The binder, an antibody Fv, covered a patch of the bacterial Immunity protein 51 made up of several strands, the loops beside them and a short stretch of helix. The structures and binding outcomes described here all came from a model, and none was measured.

Target sequence: MNNNFDEKIKPFFFVEHENTASLCLNVGEYKAEIFEEREDEGFEGSGYDWQSLALVFLDEKVPELRDVIDFDSEASMFCAYSSDIEALKKFALLFKEACEDDKLIRDLFSRAELD

Starting Fv: VH: EVQLVESGGGLVQPGGSLRLSCAASGFTLNYYKINWVRQAPGKGLEWVGEIIVVEEYDTTHYAESVKGRFTISRDDSKNSLYLQMNSLKTEDTAVYYCARDPFLPPFLTEDFIRKQPWGQGTTVTVSS VL: DIVMTQTPLSLSVTPGQPASISCKSSQSLLRRNGRNSLNWVLQKPGQSPQRLIYEASNRISGVPDRFSGSGSGTDFTLKISRVEAEDVGVYYCMQTRYYSTFGQGTKLEIK

Backbone model:
């Protein structure tokens, strides 16, 4: 019915299956320029690089979610997952908002480590 | 039983086109990663590309040797994948397999990991 | 691309004797979660490939316990403790951390 949540988090998408959910992103287009700025260090904007960025975001902006959000990204896809579906939805909205704040997201990314 | 069956192989001239199919049974393609892998006569296995299917979102990636010439697509109504091969070269001659790999964490159960099928293969010959 | 290098490329083994195959990757296959994205695949004569080992050391259901995988990061080993006639074929290591790539294959024959 209402896709307001789904629209707010685009281009991320949210998948629920049984008792778990995943927040996913097909990498390579959305905010790719941020990763290009550190290309000489080995960042390619892969799902692994997006995961590194998300870990900094978790630690610094939503540390209360750190113990309930896990990651299992691929080269072509960022993936965060949790059995706490509401926590993952909260993470999705806040991370998307952070990604849309160019100054904030670049600052967070400056502390990301290669996987 | 979980199965993948390839079809559509044949003889084609250099520069020609061919479309292979990978039909899935015993599972739906949604929430899986499917690879295309080929084996030239007398040679080893070579990865061709992948598709990750999540709802209406498909992610594809291709080996450099086929990028721009090969395209992976799906047809949910037939629970099938296609490998569209254009601008074929003699070095594309091979048996082509589709294979399912582990993917999303909600599916990474012990039972899921045990059921990773490969198809029987379909032969493509590119020759004058 | 990650390059996967297997040694040896060919083995001839007396039945009942052990066999060992080495696989080296040009980049680490160890993910941040501690899992190695390394698989071992066997192609028996005239058959499609089949997966034997996933995540470096875990046997697929139905694979005999004489097969064992070990290693981490860039160096991996497949061991067969006692080779049997049914073990003949070509063994490939396959990485799945950055898309997929295969080693060159190791042909196992019975002497």
């Amino acid at each position: 019915m209402n896709n307001n949540f789904d629209e707010k988090i685009k281009p991320f998408f949210f998948v629920e299956h049984e008792n778990t959910a995943s927040l996913c992103l097909n990498v390579g287009e959305y905010k790719a320029e941020i990763f290009e700025e550190r290309e000489d260090e080995g960042f390619e904007g892969s799902g692994y690089d997006w995961q590194s960025l998300a870990l900094v975001f978790l630690d610094e902006k939503v540390p209360e979610l750190r113990d309930v959000i896990d990651f299992d990204s691929e080269a072509s896809m960022f993936c965060a997952y949790s059995s706490d579906i509401e926590a993952l939805k909260k993470f999705a909205l806040l991370f998307k908002e952070a990604c849309e704040d160019d100054k904030l997201i670049r600052d967070l990314f400056s502390r990301a480590e290669l996987d | 039983e979980v199965q993948l069956v390839e079809s559509g192989g044949g003889l084609v001239q250099p520069g020609g086109s061919l479309r292979l199919s990978c039909a899935a049974s015993g599972f739906t393609l949604n929430y899986y990663k499917i690879n295309w892998v080929r084996q030239a006569p007398g040679k080893g296995l070579e990865w061709v590309g992948e598709i990750i299917v999540v709802e209406e979102y498909d992610t594809t990636h291709y080996a450099e040797s086929v990028k721009g010439r090969f395209t992976i697509s799906r047809d949910d109504s037939k629970n099938s994948l296609y490998l569209q091969m254009n601008s074929l070269k003699t070095e594309d001659t091979a048996v082509y397999y589709c294979a399912r790999d582990p993917f999303l964490p909600p599916f990474l159960t012990e039972d899921f990991i045990r059921k990773q099928p490969w198809g029987q293969g379909t032969t493509v010959t590119v020759s004058s | 691309d990650i390059v996967m290098t297997q040694t040896p490329l060919s083995l001839s083994v007396t039945p009942g004797q052990p066999a060992s195959i080495s696989c080296k990757s040009s980049q680490s296959l160890l993910r941040r979660n501690g899992r190695n994205s390394l698989n071992w695949v066997l192609q028996k004569p005239g058959q499609s490939p089949q997966r034997l080992i996933y995540e470096a050391s875990n046997r697929i259901s139905g694979v005999p316990d004489r097969f064992s995988g070990s290693g981490s990061g860039t160096d991996f080993t497949l061991k067969i403790s006692r080779v049997e006639a049914e073990d003949v074929g070509v063994y490939y290591c396959m990485q799945t951390r950055y898309y997929s790539t295969f080693g060159q294959g190791t042909k196992l024959e019975i002497k």

HC and LC mark the binder's heavy and light chains, numbered sequentially rather than by an antibody scheme. Each step was made on the working design, the best variant up to that point, and compared with it.

The first step, HC F103V in CDR-H3, raised the predicted affinity. The phenylalanine had rested against target E74 and M77, whereas the valine made no stable contact. However, neighboring HC L104 now reached target C79, and LC N33 and LC Y98 gained hydrogen bonds to target D72 and E44, respectively, although HC T59 lost one to target N26. Removing the bulky ring may have let the surrounding loops settle better. The valine was carried forward.

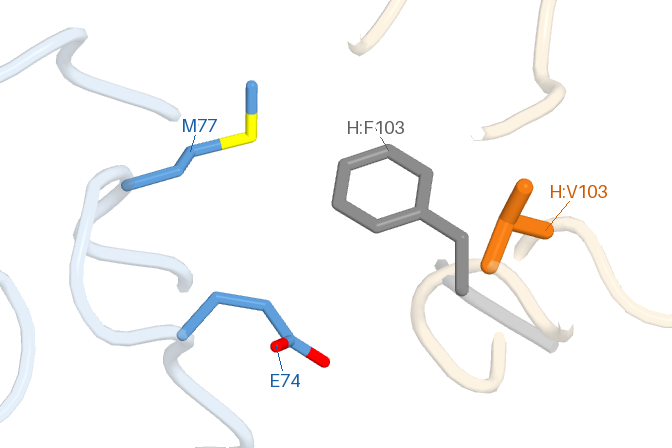
HC F103V beside target E74 and M77, with the old side chain in gray, the new one in orange and target residues in blue. In every panel, a dashed line is a polar contact in that particular model; the text follows the consensus of the predictions, so the two can differ.

The next step combined HC Y32F and HC D58Q, and predicted affinity was again higher. Neither aromatic residue at HC 32, in CDR-H1, steadily engaged the target. In CDR-H2, the aspartate had only grazed target N26, while the glutamine hydrogen-bonded to it through its own backbone. That bond is a plausible contributor, but the replacements were not tested separately, so neither can take the credit. Both entered the working design.

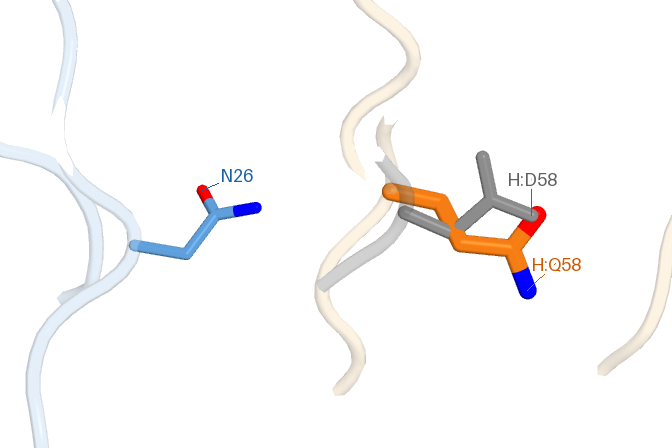
HC D58Q with target N26.

With HC V54W, predicted affinity was much lower. This CDR-H2 valine had nestled against target F13, V15 and M77, a hydrophobic cluster on the strands. Tryptophan kept target F13 but traded the other two for N26, and HC Y57 lost its own contact with target F13. The indole was probably too large for the space, so valine stayed.

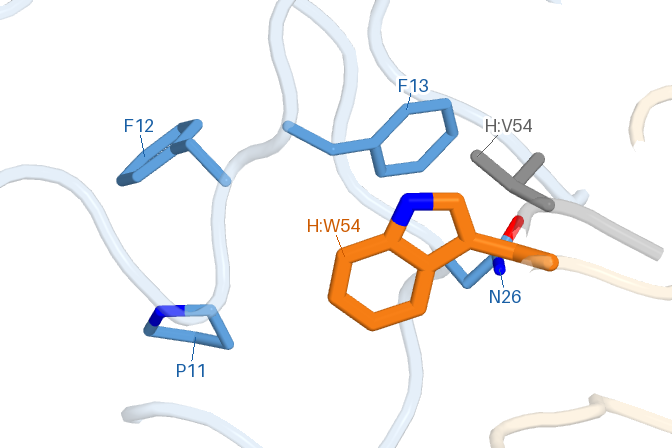
HC V54W with target P11, F12, F13 and N26, the old binder superimposed on the new pose.

HC T59Y, in the same loop, also lowered predicted affinity sharply. Threonine had touched target N26, and tyrosine extended that to target F13 and M77. Meanwhile, the backbone bond from HC Q58 to target N26 disappeared, as did a salt bridge between LC R31 and target E74. Accommodating the ring apparently cost more than its extra packing returned.

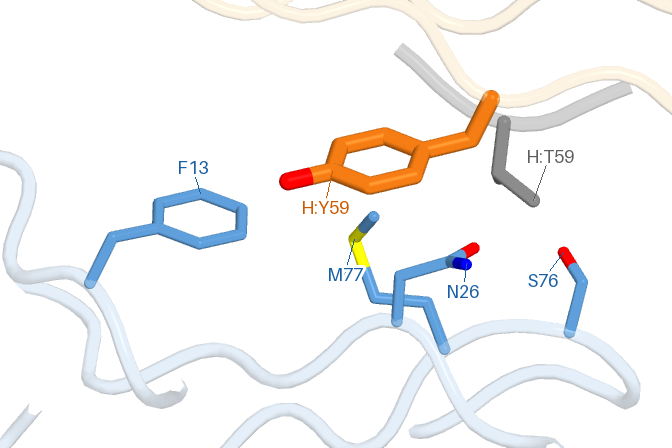
HC T59Y among target F13, N26, S76 and M77.

Back in CDR-H3, HC P106S gave a lower predicted affinity. Serine preserved the proline's contact with target Y81 and added a hydrogen bond to target S22, plus backbone bonds to target H17 and D72. Those local gains do not explain the result. The cost may have lain in a more flexible loop, or in CDR-H2, where HC Y57 left target F13 for P11 and HC Q58 lost its bond.

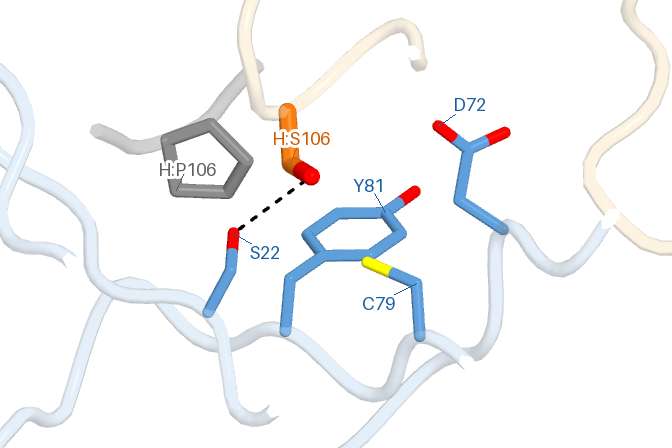
HC P106S near target S22, D72, C79 and Y81, with the old binder overlaid on the new pose.

HC E55F left predicted affinity about the same. Glutamate and phenylalanine both lay against target V15, and the ring found no additional partner. A hydrogen bond formed between HC E50 and target S76 without evident benefit, and the replacement was not kept.

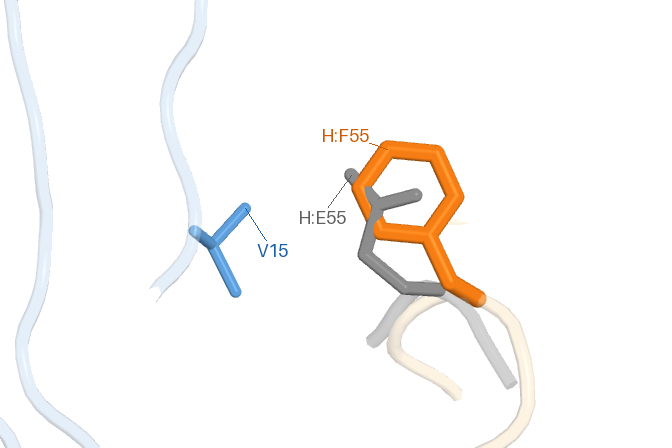
HC E55F next to target V15.

Predicted affinity was likewise essentially unchanged by HC E55M. Methionine took over the same contact with target V15. Since acidic, aromatic and flexible nonpolar side chains fared alike, this position seemed to place little demand on chemistry. The working design retained glutamate.

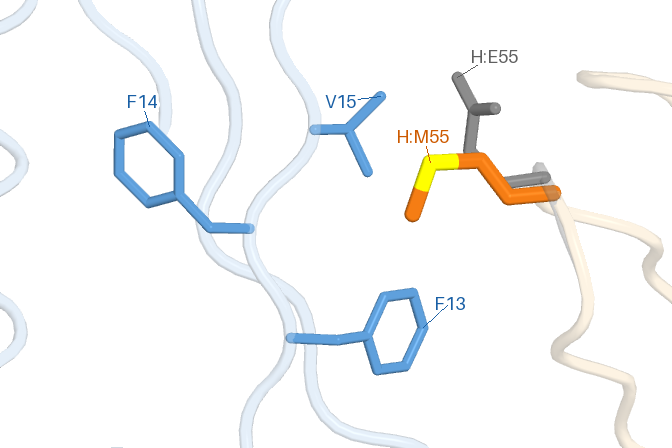
HC E55M alongside target F13, F14 and V15.

A large drop in predicted affinity followed HC L104D. The leucine had made a nonpolar contact with target C79. Aspartate gave that up and sat close to target D72 and E74, both negatively charged like itself. It made a backbone bond to target E74, but LC R31 lost its salt bridge to that residue. Charge repulsion together with lost hydrophobic packing was the likely cause.

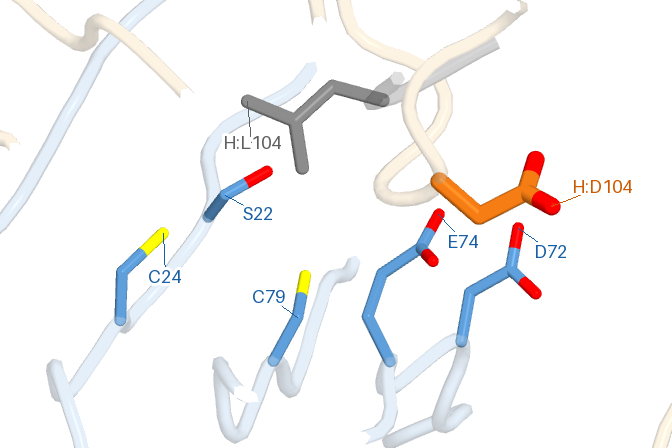
HC L104D with target S22, C24, D72, E74 and C79.

HC F107H made predicted affinity much lower. The phenylalanine had spread across target V15, H17, T20 and A21, whereas histidine touched only target Y81. HC L108 picked up target T20, but the LC R31 salt bridge was again lost. A smaller, more polar ring seemed unable to hold this part of CDR-H3 against the strands.

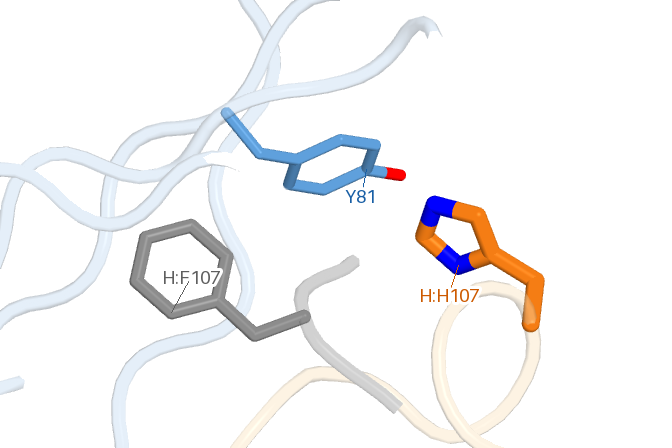
HC F107H and target Y81, with the old binder aligned onto the new pose.

In CDR-L3, LC Y99S produced a far lower predicted affinity. Tyrosine had covered target A75, and serine had no lasting contact. LC R32 gained interactions with target S52 and D115, but HC Y57 and HC Q58 lost theirs with target F13 and N26, and LC R31 no longer bonded to the backbone of target S73. Such scattered changes suggested that the ring helped seat both chains.

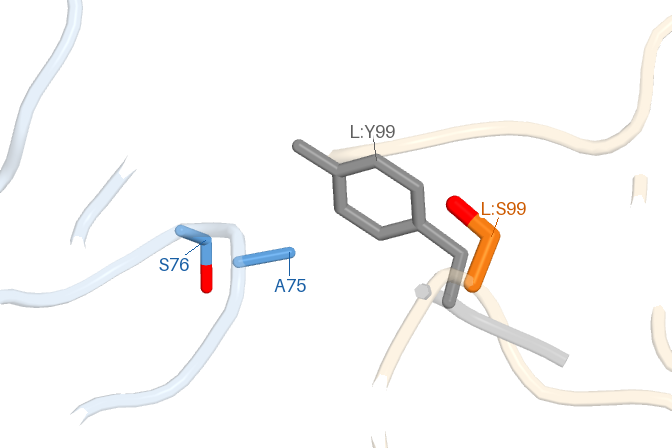
LC Y99S beside target A75 and S76.

Predicted affinity was lower with HC Y57T. The tyrosine's packing against target F13 gave way to a hydrogen bond from threonine to target N26. HC Q58 lost its bond to that asparagine, and LC R31 let go of target S73 and E74. Several new contacts elsewhere did not compensate, which suggested that the aromatic pairing suited this edge of the site better. Tyrosine was retained.

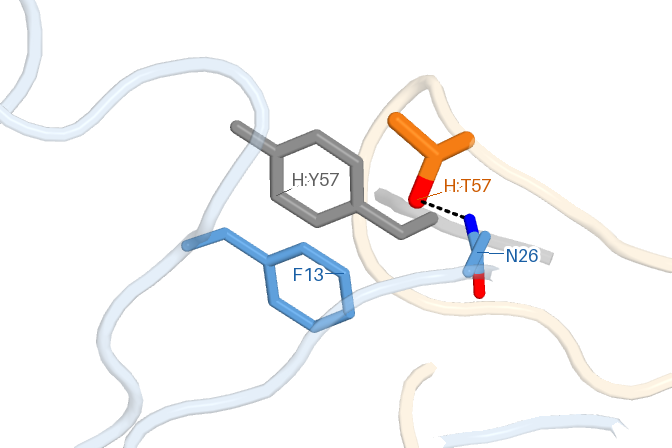
HC Y57T with target F13 and N26.

HC P105R brought a higher predicted affinity. Proline had only brushed target D72, while arginine formed a backbone hydrogen bond to it, and LC R32 gained a salt bridge to target D115. Replacing proline frees a backbone NH, which may explain the new bond. A positive charge could also suit this acidic loop, although the new arginine showed no salt bridge of its own. It joined the working design.

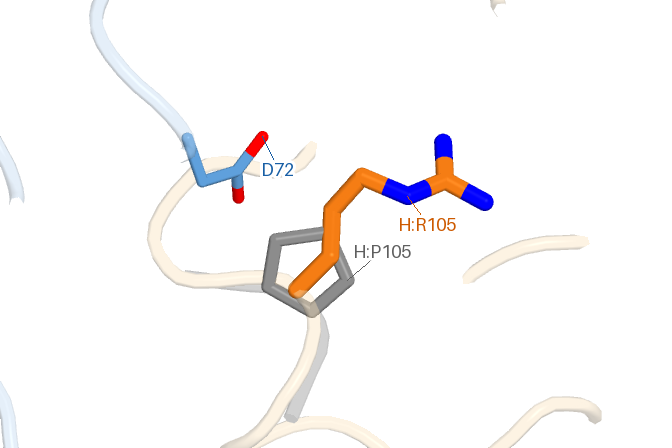
HC P105R next to target D72.

LC S100A made no appreciable difference to predicted affinity. Neither serine nor alanine at this CDR-L3 position held a contact with the target, so the hydroxyl appeared dispensable. The serine was left in place.

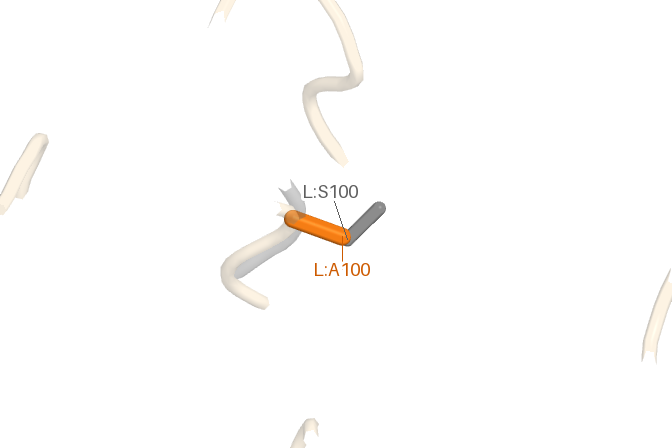
LC S100A, with no target residue near enough to be drawn.

Pairing HC Y31L with LC R31L left predicted affinity roughly level. In CDR-H1, leucine scarcely reached target V15, against which the tyrosine had packed. In CDR-L1, the arginine's hydrogen bonds to target Y48 and S73 and its salt bridge to target E74 gave way to simple packing against target Y48. Neighboring LC R32 gained bonds to target S52 and the backbone of target E113, perhaps offsetting those losses. The individual effects could not be separated, and neither replacement was adopted.

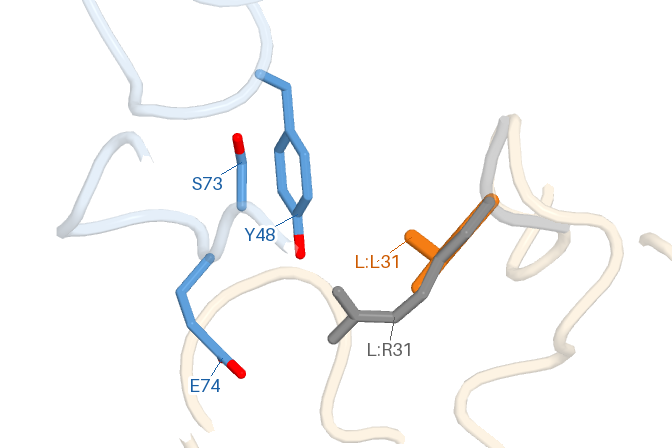
LC R31L with target Y48, S73 and E74.

The best design overall therefore carried HC Y32F, D58Q, F103V and P105R. Its predicted affinity was much higher than that of the starting Fv, and its interface was modelled with confidence.

Final Fv: VH: EVQLVESGGGLVQPGGSLRLSCAASGFTLNYFKINWVRQAPGKGLEWVGEIIVVEEYQTTHYAESVKGRFTISRDDSKNSLYLQMNSLKTEDTAVYYCARDPVLRPFLTEDFIRKQPWGQGTTVTVSS VL: DIVMTQTPLSLSVTPGQPASISCKSSQSLLRRNGRNSLNWVLQKPGQSPQRLIYEASNRISGVPDRFSGSGSGTDFTLKISRVEAEDVGVYYCMQTRYYSTFGQGTKLEIK

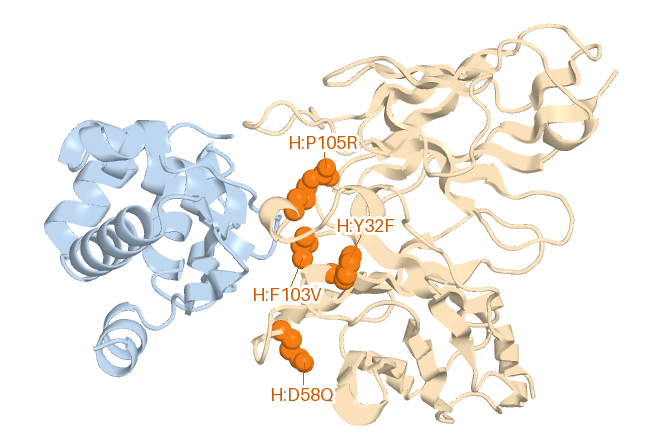
The whole final complex, with the target in pale blue, the binder in pale orange and side chains that differ from the start as orange spheres.

Taken together, the predictions favored nonpolar side chains of well-matched size over the target's strands: HC V54 against target F13, V15 and M77, HC L104 against target M77 and C79, and HC P106 against target Y81. They favored aromatic rings at HC 57 by target F13, at HC 107 around target H17 and T20, and at LC 99 over target A75. Near the acidic loop, they preferred valine to phenylalanine at HC 103, and arginine, with its backbone bond to target D72, to proline at HC 105. HC F32 and HC Q58 were favored as a pair.

Basic residues met the target's acids in the final model, with HC K33 and LC R31 at target E74 and LC R32 and LC R97 at target D115, although LC R31 could be exchanged together with HC Y31 at little predicted cost. HC 55 and LC 100 tolerated the replacements tried. The predictions argued against bulky rings at HC 54 or 59, a negative charge at HC 104, and trading the aromatic contacts at HC 57, HC 107 and LC 99, or the proline at HC 106, for smaller polar residues, even where that added hydrogen bonds.